Designing a minibinder for a putative gamma-glutamylcyclotransferase

This site poses a mixed chemical problem. A strand offers backbone hydrogen bonds, while aromatic, aliphatic and charged side chains lie close by. A binder must cover the oily surfaces without stranding polar groups away from water. The target is a putative gamma-glutamylcyclotransferase from Gigasporaceae, and the binder has 80 residues.

Target sequence: MSTEFSCFFYGSLIFPEVMGRILSDYGKEKITVHINSGAPAVLKGYKRRQVRGAWYPAIIKSNENDEAKGIFLKGLSYNDILKLDDYEGDQYKREDVKVFVGDSLDPIPAQTYVWIESANMLEDKDWDPTEFKKKFDKNMINLANPDE

Starting binder: NDNIIELMFTFKAKKGYGEKVAEKLKKRLPDYPVETMPSPGSYAHIRIDLPKEDENKIEEIKEIVKKAVKEVKEEAKAQQ

Backbone model:
Amino acid sequence: MSTEFSCFFYGSLIFPEVMGRILSDYGKEKITVHINSGAPAVLKGYKRRQVRGAWYPAIIKSNENDEAKGIFLKGLSYNDILKLDDYEGDQYKREDVKVFVGDSLDPIPAQTYVWIESANMLEDKDWDPTEFKKKFDKNMINLANPDE
Amino acid sequence: NDNIIELMFTFKAKKGYGEKVAEKLKKRLPDYPVETMPSPGSYAHIRIDLPKEDENKIEEIKEIVKKAVKEVKEEAKAQQ
Repeated sequence: MSTEFSCFFYGSLIFPEVMGRILSDYGKEKITVHINSGAPAVLKGYKRRQVRGAWYPAIIKSNENDEAKGIFLKGLSYNDILKLDDYEGDQYKREDVKVFVGDSLDPIPAQTYVWIESANMLEDKDWDPTEFKKKFDKNMINLANPDE
Repeated sequence: NDNIIELMFTFKAKKGYGEKVAEKLKKRLPDYPVETMPSPGSYAHIRIDLPKEDENKIEEIKEIVKKAVKEVKEEAKAQQ
């Protein structure tokens, strides 16, 4: 029995290069999900914030007028979810939410990673995806070794 | 800051391995600030700052970091 998951991503995983590295285990596995097929989406009732000192963000539940922008991706396998859970770690909990995809007025189910650590670790400003991508492309050196 | 290159080394690591790698790197790269940084759960992030005039040393530094990561992982296996 095949189970498919749909997720909302709002941080570094919105970039296919980042998602691809995680889901392929650094090129050791073939990716079965179409990582470039993510659709623009909005999660209402949450706000995205910069994590202090980190290159990644967090979302926390907030006022109904707040929202977080991101990408909706479907077709994730359970194995994909295990890799994403491992990547996100214990600072986040994967939770059920509803997101507005594209121009749709009807939200649809998705799972997303919600911050469960102290709010004191979050800055009072949003995370900047463009700034992240610039630093990722120029200054992040990935040493994950697919073979030892 | 245009005079400083902020490198972020990222690698898959169990909890605590990043700190052990950073300790080795502080001894081997005493002229550069080395810090562990917040990272995704299955990863470690280590920041190393170098002056721009040392840009030509990045590949050497990369090899030093790679070796330290390998050593920490091998030391952990020996303790199982």

All structures and outcomes here are model predictions, untested by experiment.

At the start, the binder's first strand pairs with the target's backbone from N139 to L143, and its second helix rests against that same stretch. A binder loop, residues 37 to 42, reaches target G53, A54, Y56, D86 and Y87. Each round changes the current lead, the best design so far, and is judged against it. Changed residues always belong to the binder, and the partners they touch to the target.

Round 1. Problem: L7 and F11, in the first strand, lie against target I141 and L143 respectively. Is L7S+F11M a good or bad idea for binding? Solution: Bad idea; predicted binding drops. The binder shifts, S7 hydrogen-bonds to N142, and M11 only grazes A144 and P146. Losing nonpolar cover over I141 and L143 is a plausible cause.

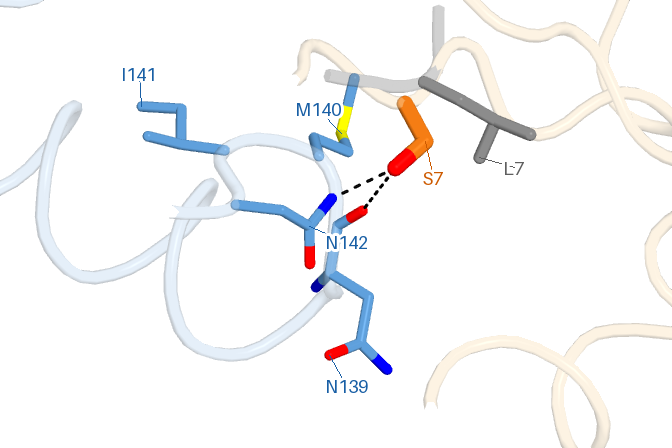
L7S near target N139 to N142, with the old side chain gray, the new one orange and target residues blue. In every panel, a dashed line is a polar contact in that particular model; the text follows the consensus of the predictions, so the two can differ.

Round 2. Problem: F11 contacts target L143, and K12 forms a salt bridge with D25. How does F11D+K12R affect recognition of the target? Solution: Predicted recognition suffers badly, and no reliable binding arrangement emerges. Arginine keeps the positive charge, so suspicion falls on placing aspartate beside oily L143, though neither change is tried alone.

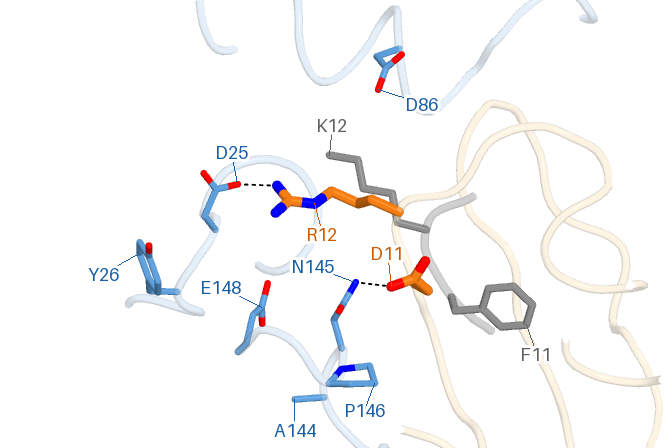
F11D+K12R near target D25, Y26, A144 and P146.

Round 3. Problem: L7 touches target I141. Y43, in the third strand, lies against Y26 and Y87 and hydrogen-bonds to Y26. Would L7I+Y43M make binding worse or better? Solution: Much better, the model predicts, and this becomes the current lead. I7 reaches N139 as well as I141, while M43 keeps both tyrosine contacts without the hydrogen bond. Binder T10 gains a hydrogen bond to target N142. Isoleucine's preference for strands and methionine's flexibility may both help.

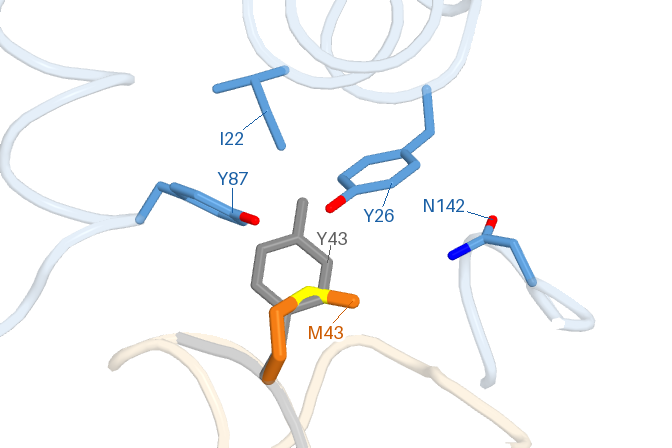
Y43M near target I22, Y26 and Y87.

Round 4. Problem: T10 pairs with the target strand, touches M140 and hydrogen-bonds to N142. K66, in the second helix, meets L143. What happens to affinity with T10Y+K66Y? Solution: Predicted affinity falls sharply. Y10 keeps the backbone pairing and trades the N142 hydrogen bond for one to R21, while Y66 touches L143 and P146. Binder V69 loses target P146. The rings may crowd the interface, but the contacts give no clear explanation.

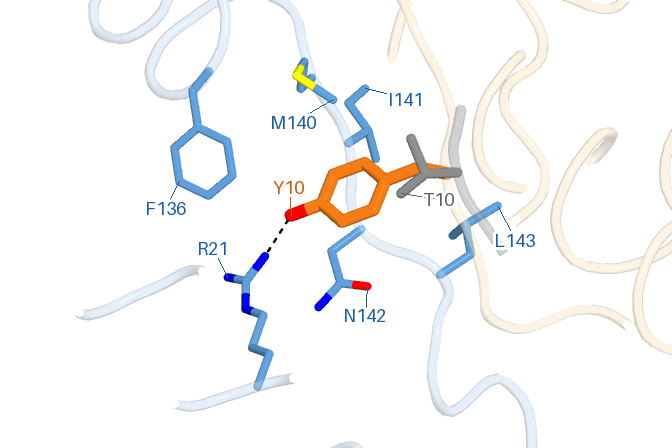
T10Y near target R21, F136, M140 and N142.

Round 5. Problem: Loop residue P38 sits against target G53 and A54, and helix residue K73 brushes P146 and D147. Does P38Y+K73R make the binder stickier? Solution: No, far less sticky in the prediction. R73 gains a salt bridge with D147, but Y38 leaves its old partners for Q91. Proline's compact, rigid ring may be what fits the loop to this surface.

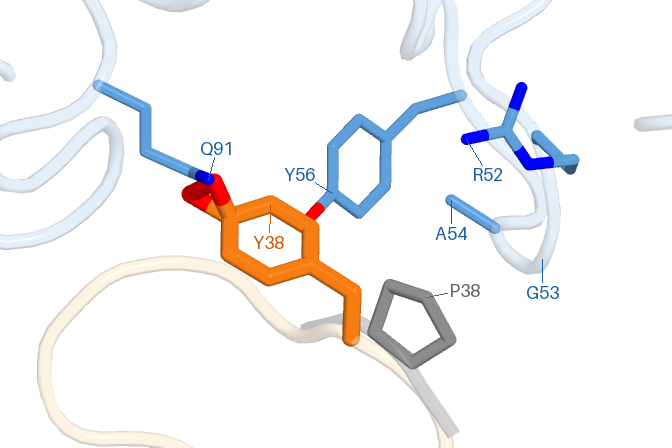
P38Y near target G53, A54, Y56 and Q91.

Round 6. Problem: I7 touches target N139 and I141, and M43 meets Y26 and Y87. Is I7V+M43K a good or bad idea? Solution: Bad idea; predicted binding drops steeply, with no dependable placement of the binder. Valine offers less nonpolar surface, and lysine may bury a charge against the tyrosines. Either could be responsible.

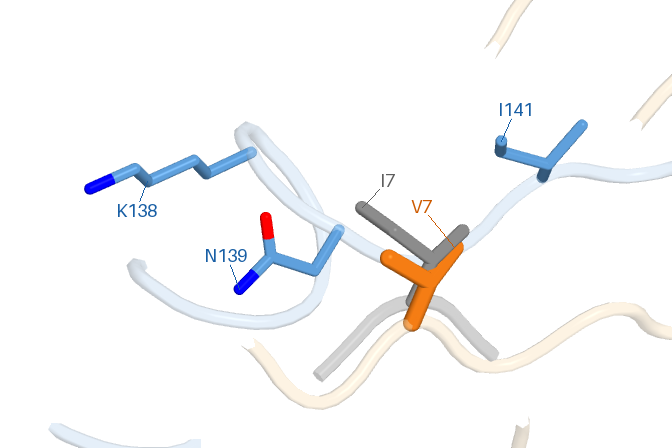
I7V near target K138, N139 and I141.

Round 7. Problem: M8 and T10 both pair with the target strand and touch M140. M8 also meets W55, and T10 hydrogen-bonds to N142. How does M8V+T10S affect recognition? Solution: Predicted recognition improves, and both changes join the current lead. The backbone pairing survives, V8 keeps W55, and S10 now hydrogen-bonds to R21. Binder M37 moves from target G53 to W55. Smaller side chains may let the strands settle together, though the credit cannot be divided.

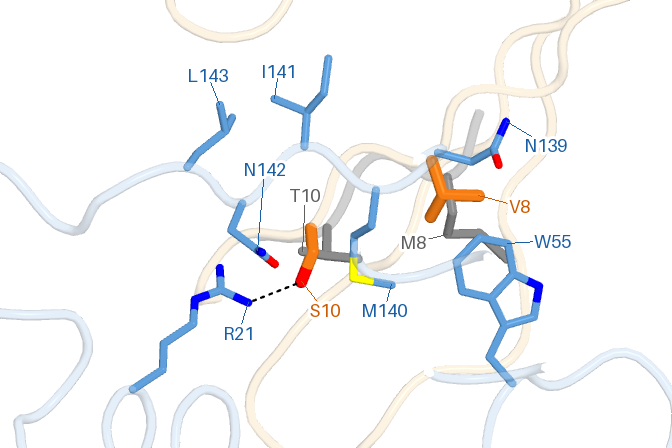
M8V+T10S near target R21, W55, M140 and N142.

Round 8. Problem: E6, in the first strand, has a backbone hydrogen bond with target N139, and helix residue I58 just skims I141. Would E6D+I58N make binding worse or better? Solution: Neither, by prediction, so the current lead stays. D6 keeps the bond and N58 has no lasting partner. Shortening an acidic side chain probably matters little when the contact runs through backbone.

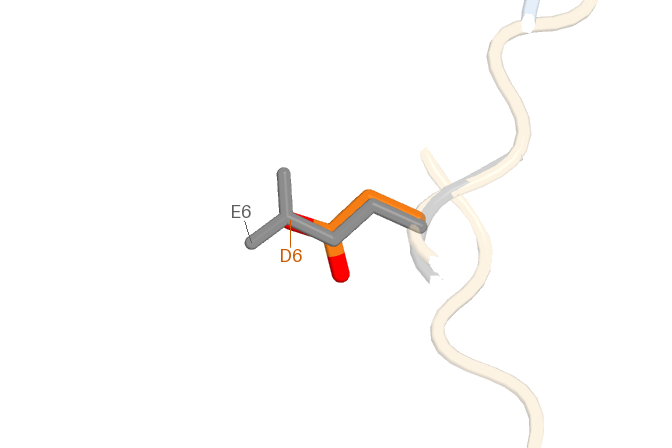
E6D, with no target residue close enough to be drawn.

Round 9. Problem: E6 has its backbone bond with target N139, while S10 hydrogen-bonds to R21 and touches M140. What happens to affinity with E6S+S10I? Solution: Predicted affinity falls. S6 keeps the N139 bond, and I10 contacts M140 and N142 but loses R21. Removing the small hydroxyl side chain at position 10 seems the likelier cost.

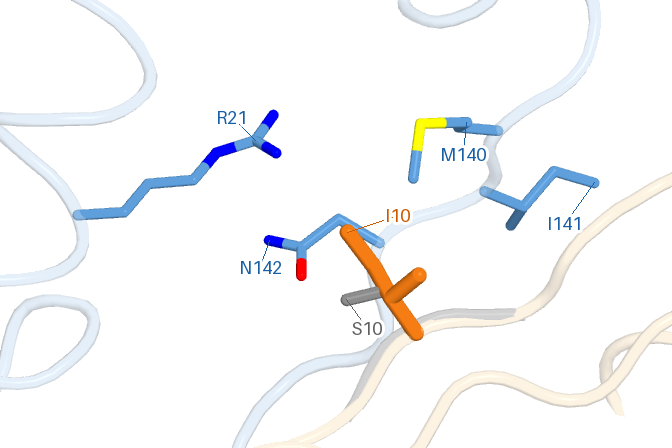
S10I near target R21, M140 and N142.

Round 10. Problem: In the loop, S39 has a backbone hydrogen bond with target Y56, and S42 rests against D86. Does S39K+S42L make the binder stickier? Solution: No, it is modelled as much less sticky. K39 loses Y56 and scarcely reaches Q91. L42 touches D86 and bonds to its backbone, but binder S10 loses target R21. Larger loop residues may tilt the whole binder.

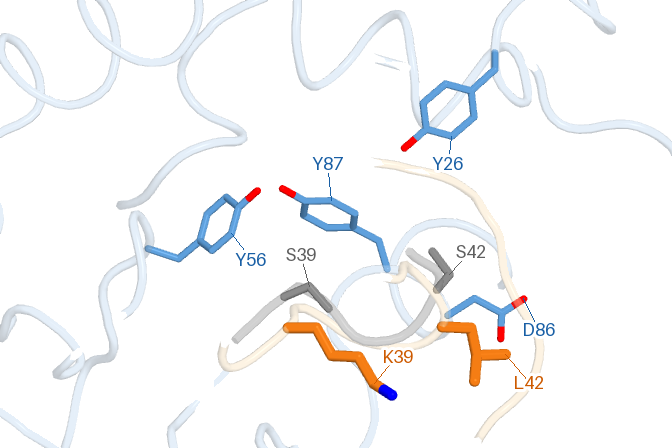
S39K+S42L near target Y26, Y56, D86 and Y87.

Round 11. Problem: V8 touches target W55, and M43 lies against Y26 and Y87. Is V8Q+M43W a good or bad idea? Solution: Bad idea; predicted binding drops heavily, and the model finds no convincing complex. Glutamine brings a polar amide to a nonpolar contact, and tryptophan may be too bulky beside the tyrosines.

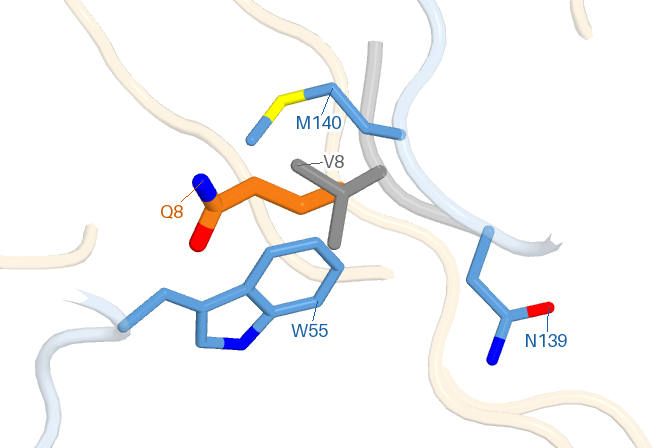
V8Q near target W55, N139 and M140.

Round 12. Problem: K12 forms a salt bridge with target D25 and touches Y26, while helix residue K77 has no regular partner. How does K12I+K77D affect recognition? Solution: Predicted recognition suffers. I12 touches Y26 and A144 but cannot pair with a charge, and D77 remains free. Binder S10 also loses target R21. The missing polar contacts probably outweigh the nonpolar gain.

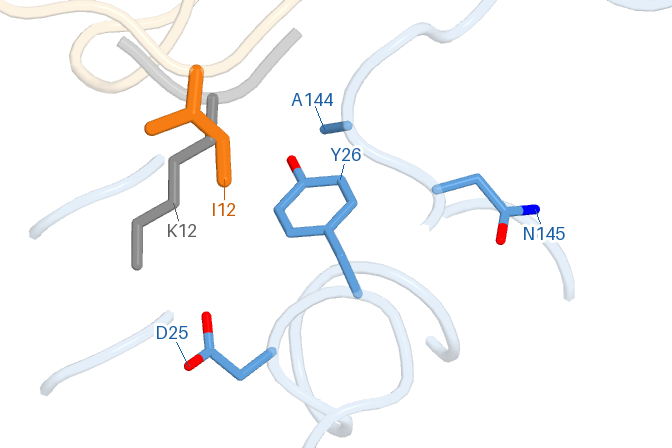
K12I near target D25, Y26 and A144.

Round 13. Problem: K73 lightly touches target N145. Would K73R alone make binding worse or better? Solution: Neither is predicted, and the current lead stays. R73 hydrogen-bonds to N145 and meets P146, while binder S39 loses its bond with target Y56. Although the lead has changed since round 5, this points to P38Y as the main cause of that loss.

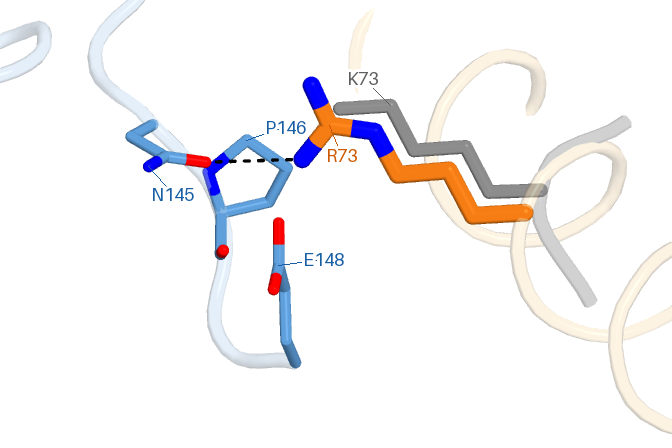
K73R near target N145, P146 and E148.

Round 14. Problem: S10 hydrogen-bonds to target R21 and touches M140, and loop residue P40 lies against Y56 and Y87. What happens to affinity with S10W+P40F? Solution: Predicted affinity plunges, leaving no trustworthy bound structure. Every design with a residue larger than threonine at position 10 has lost ground, suggesting limited room, but removing the loop's proline could also hurt.

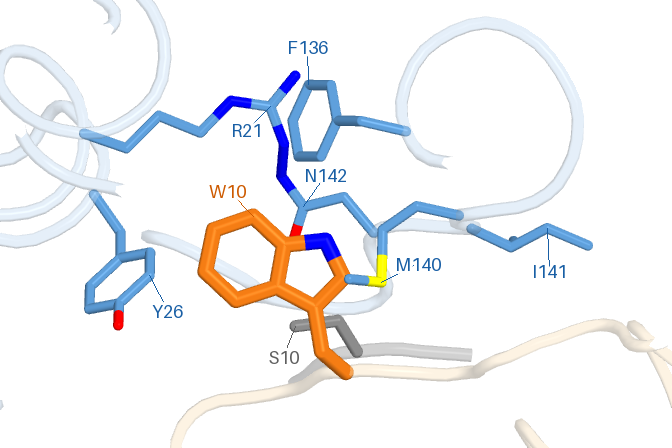
S10W near target R21, Y26, F136 and M140.

Round 15. Problem: K77 makes no persistent contact with the target. Does K77A make the binder stickier? Solution: No, predicted stickiness is about equal, and the change is not kept. A77 has no partner either. This lysine seems dispensable, which makes K12I the likelier cause in round 12, though aspartate at 77 is not tried alone.

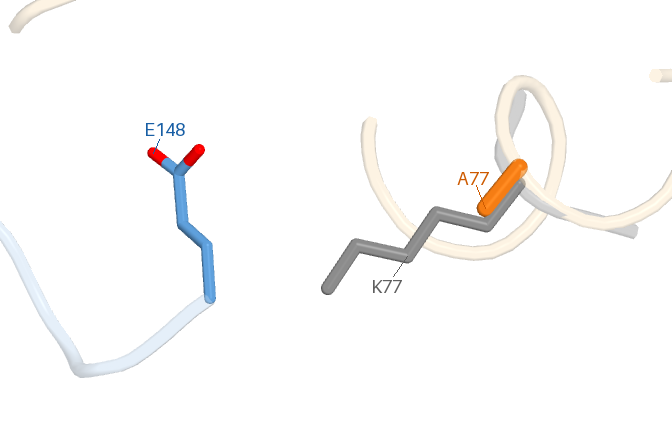
K77A near target E148.

Round 16. Problem: E6 has its backbone bond with target N139, and F9, in the same strand, lies against I141. Is E6D+F9L a good or bad idea? Solution: Bad idea; predicted binding drops, although D6 and L9 keep those contacts. Since E6D appears harmless in round 8, F9L is the suspect. Leucine may fill the space less well than an aromatic ring.

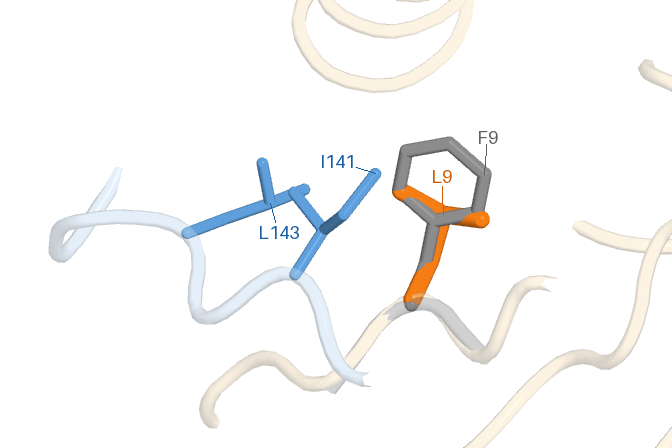
F9L near target I141 and L143.

Round 17. Problem: V8 touches target W55 and pairs with the backbone of N139 and I141. How does V8A affect recognition? Solution: Predicted recognition suffers. A8 keeps the same partners, so the contacts alone do not explain it. Alanine probably covers less of W55 and supports a strand less well than valine.

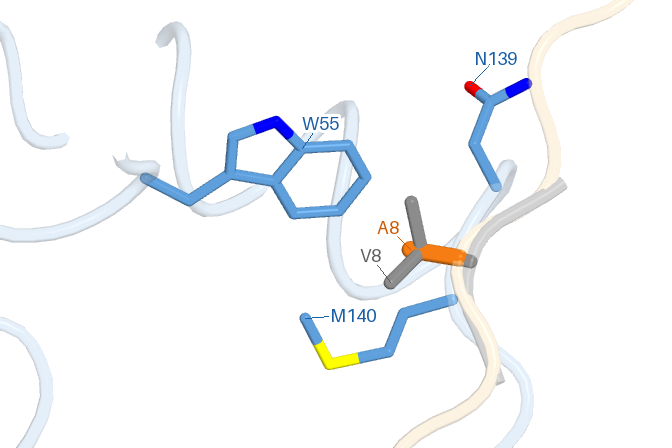
V8A near target W55, N139 and M140.

Round 18. Problem: E6 has its backbone bond with target N139, and F9 covers I141. Would E6D+F9Q make binding worse or better? Solution: Far worse in the prediction, with no credible docking. Only position 9 differs from round 16, so polar glutamine appears even less suited than leucine to the spot beside I141.

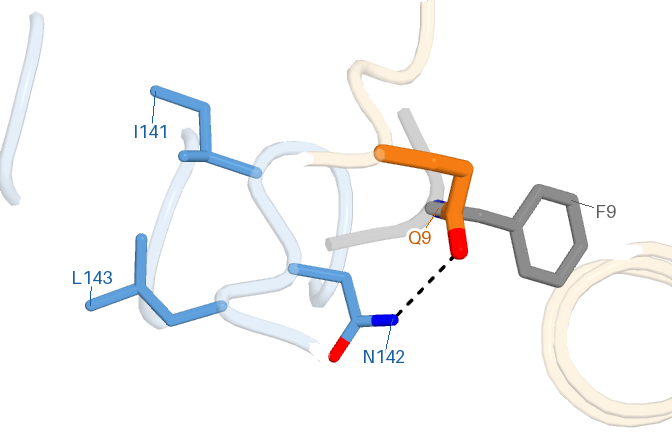
F9Q near target I141, N142 and L143.

Round 19. Problem: E6 engages target N139 through a backbone hydrogen bond. What happens to affinity with E6Y? Solution: Predicted affinity rises, and this becomes the current lead. Y6 keeps that bond, adds further hydrogen bonding to N139, and lies against both N139 and W55. Its ring likely covers surface that glutamate leaves unused.

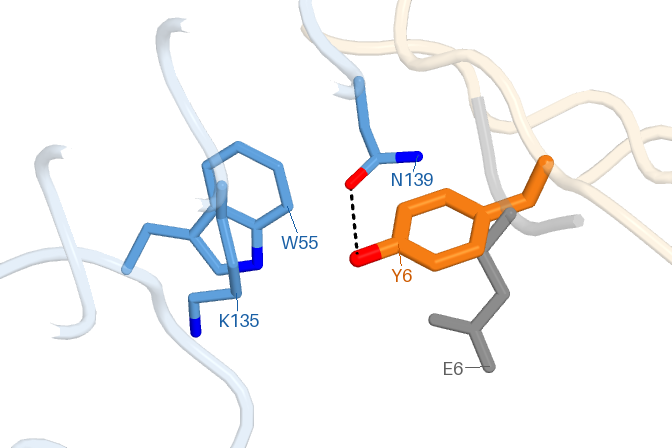
E6Y near target W55, K135 and N139.

The best design overall carries E6Y+L7I+M8V+T10S+Y43M. It is predicted to bind far better than the starting design, with a confidently modelled interface.

Final binder: NDNIIYIVFSFKAKKGYGEKVAEKLKKRLPDYPVETMPSPGSMAHIRIDLPKEDENKIEEIKEIVKKAVKEVKEEAKAQQ

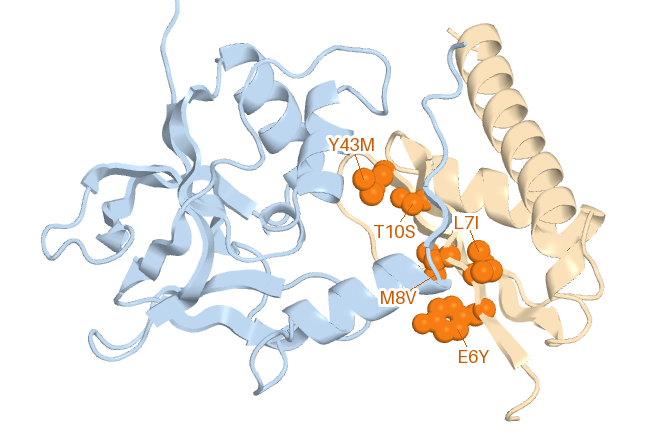
The whole final complex, with the target pale blue, the binder pale orange and side chains that differ from the start as orange spheres.

The predictions favor a binder strand paired with target N139 to L143, with side chains matched to each neighbor. Tyrosine at binder position 6 and valine at 8 cover target W55, while isoleucine at 7 and phenylalanines at 9 and 11 cover I141 and L143. Position 10 favors a small hydroxyl side chain that reaches target R21, and position 12 a positive charge for D25.

Beyond the strand, the predictions favor keeping binder prolines 38 and 40 and serines 39 and 42, with flexible, nonpolar methionine at 43 against target Y26 and Y87. The substitutions tried singly at binder positions 73 and 77 make little difference. The predictions argue against polar residues on the strand's oily contacts, shrinking position 8 to alanine, and bulk at position 10 or in the loop. Most of these preferences are inferred from paired changes; only E6Y is an improvement shown on its own.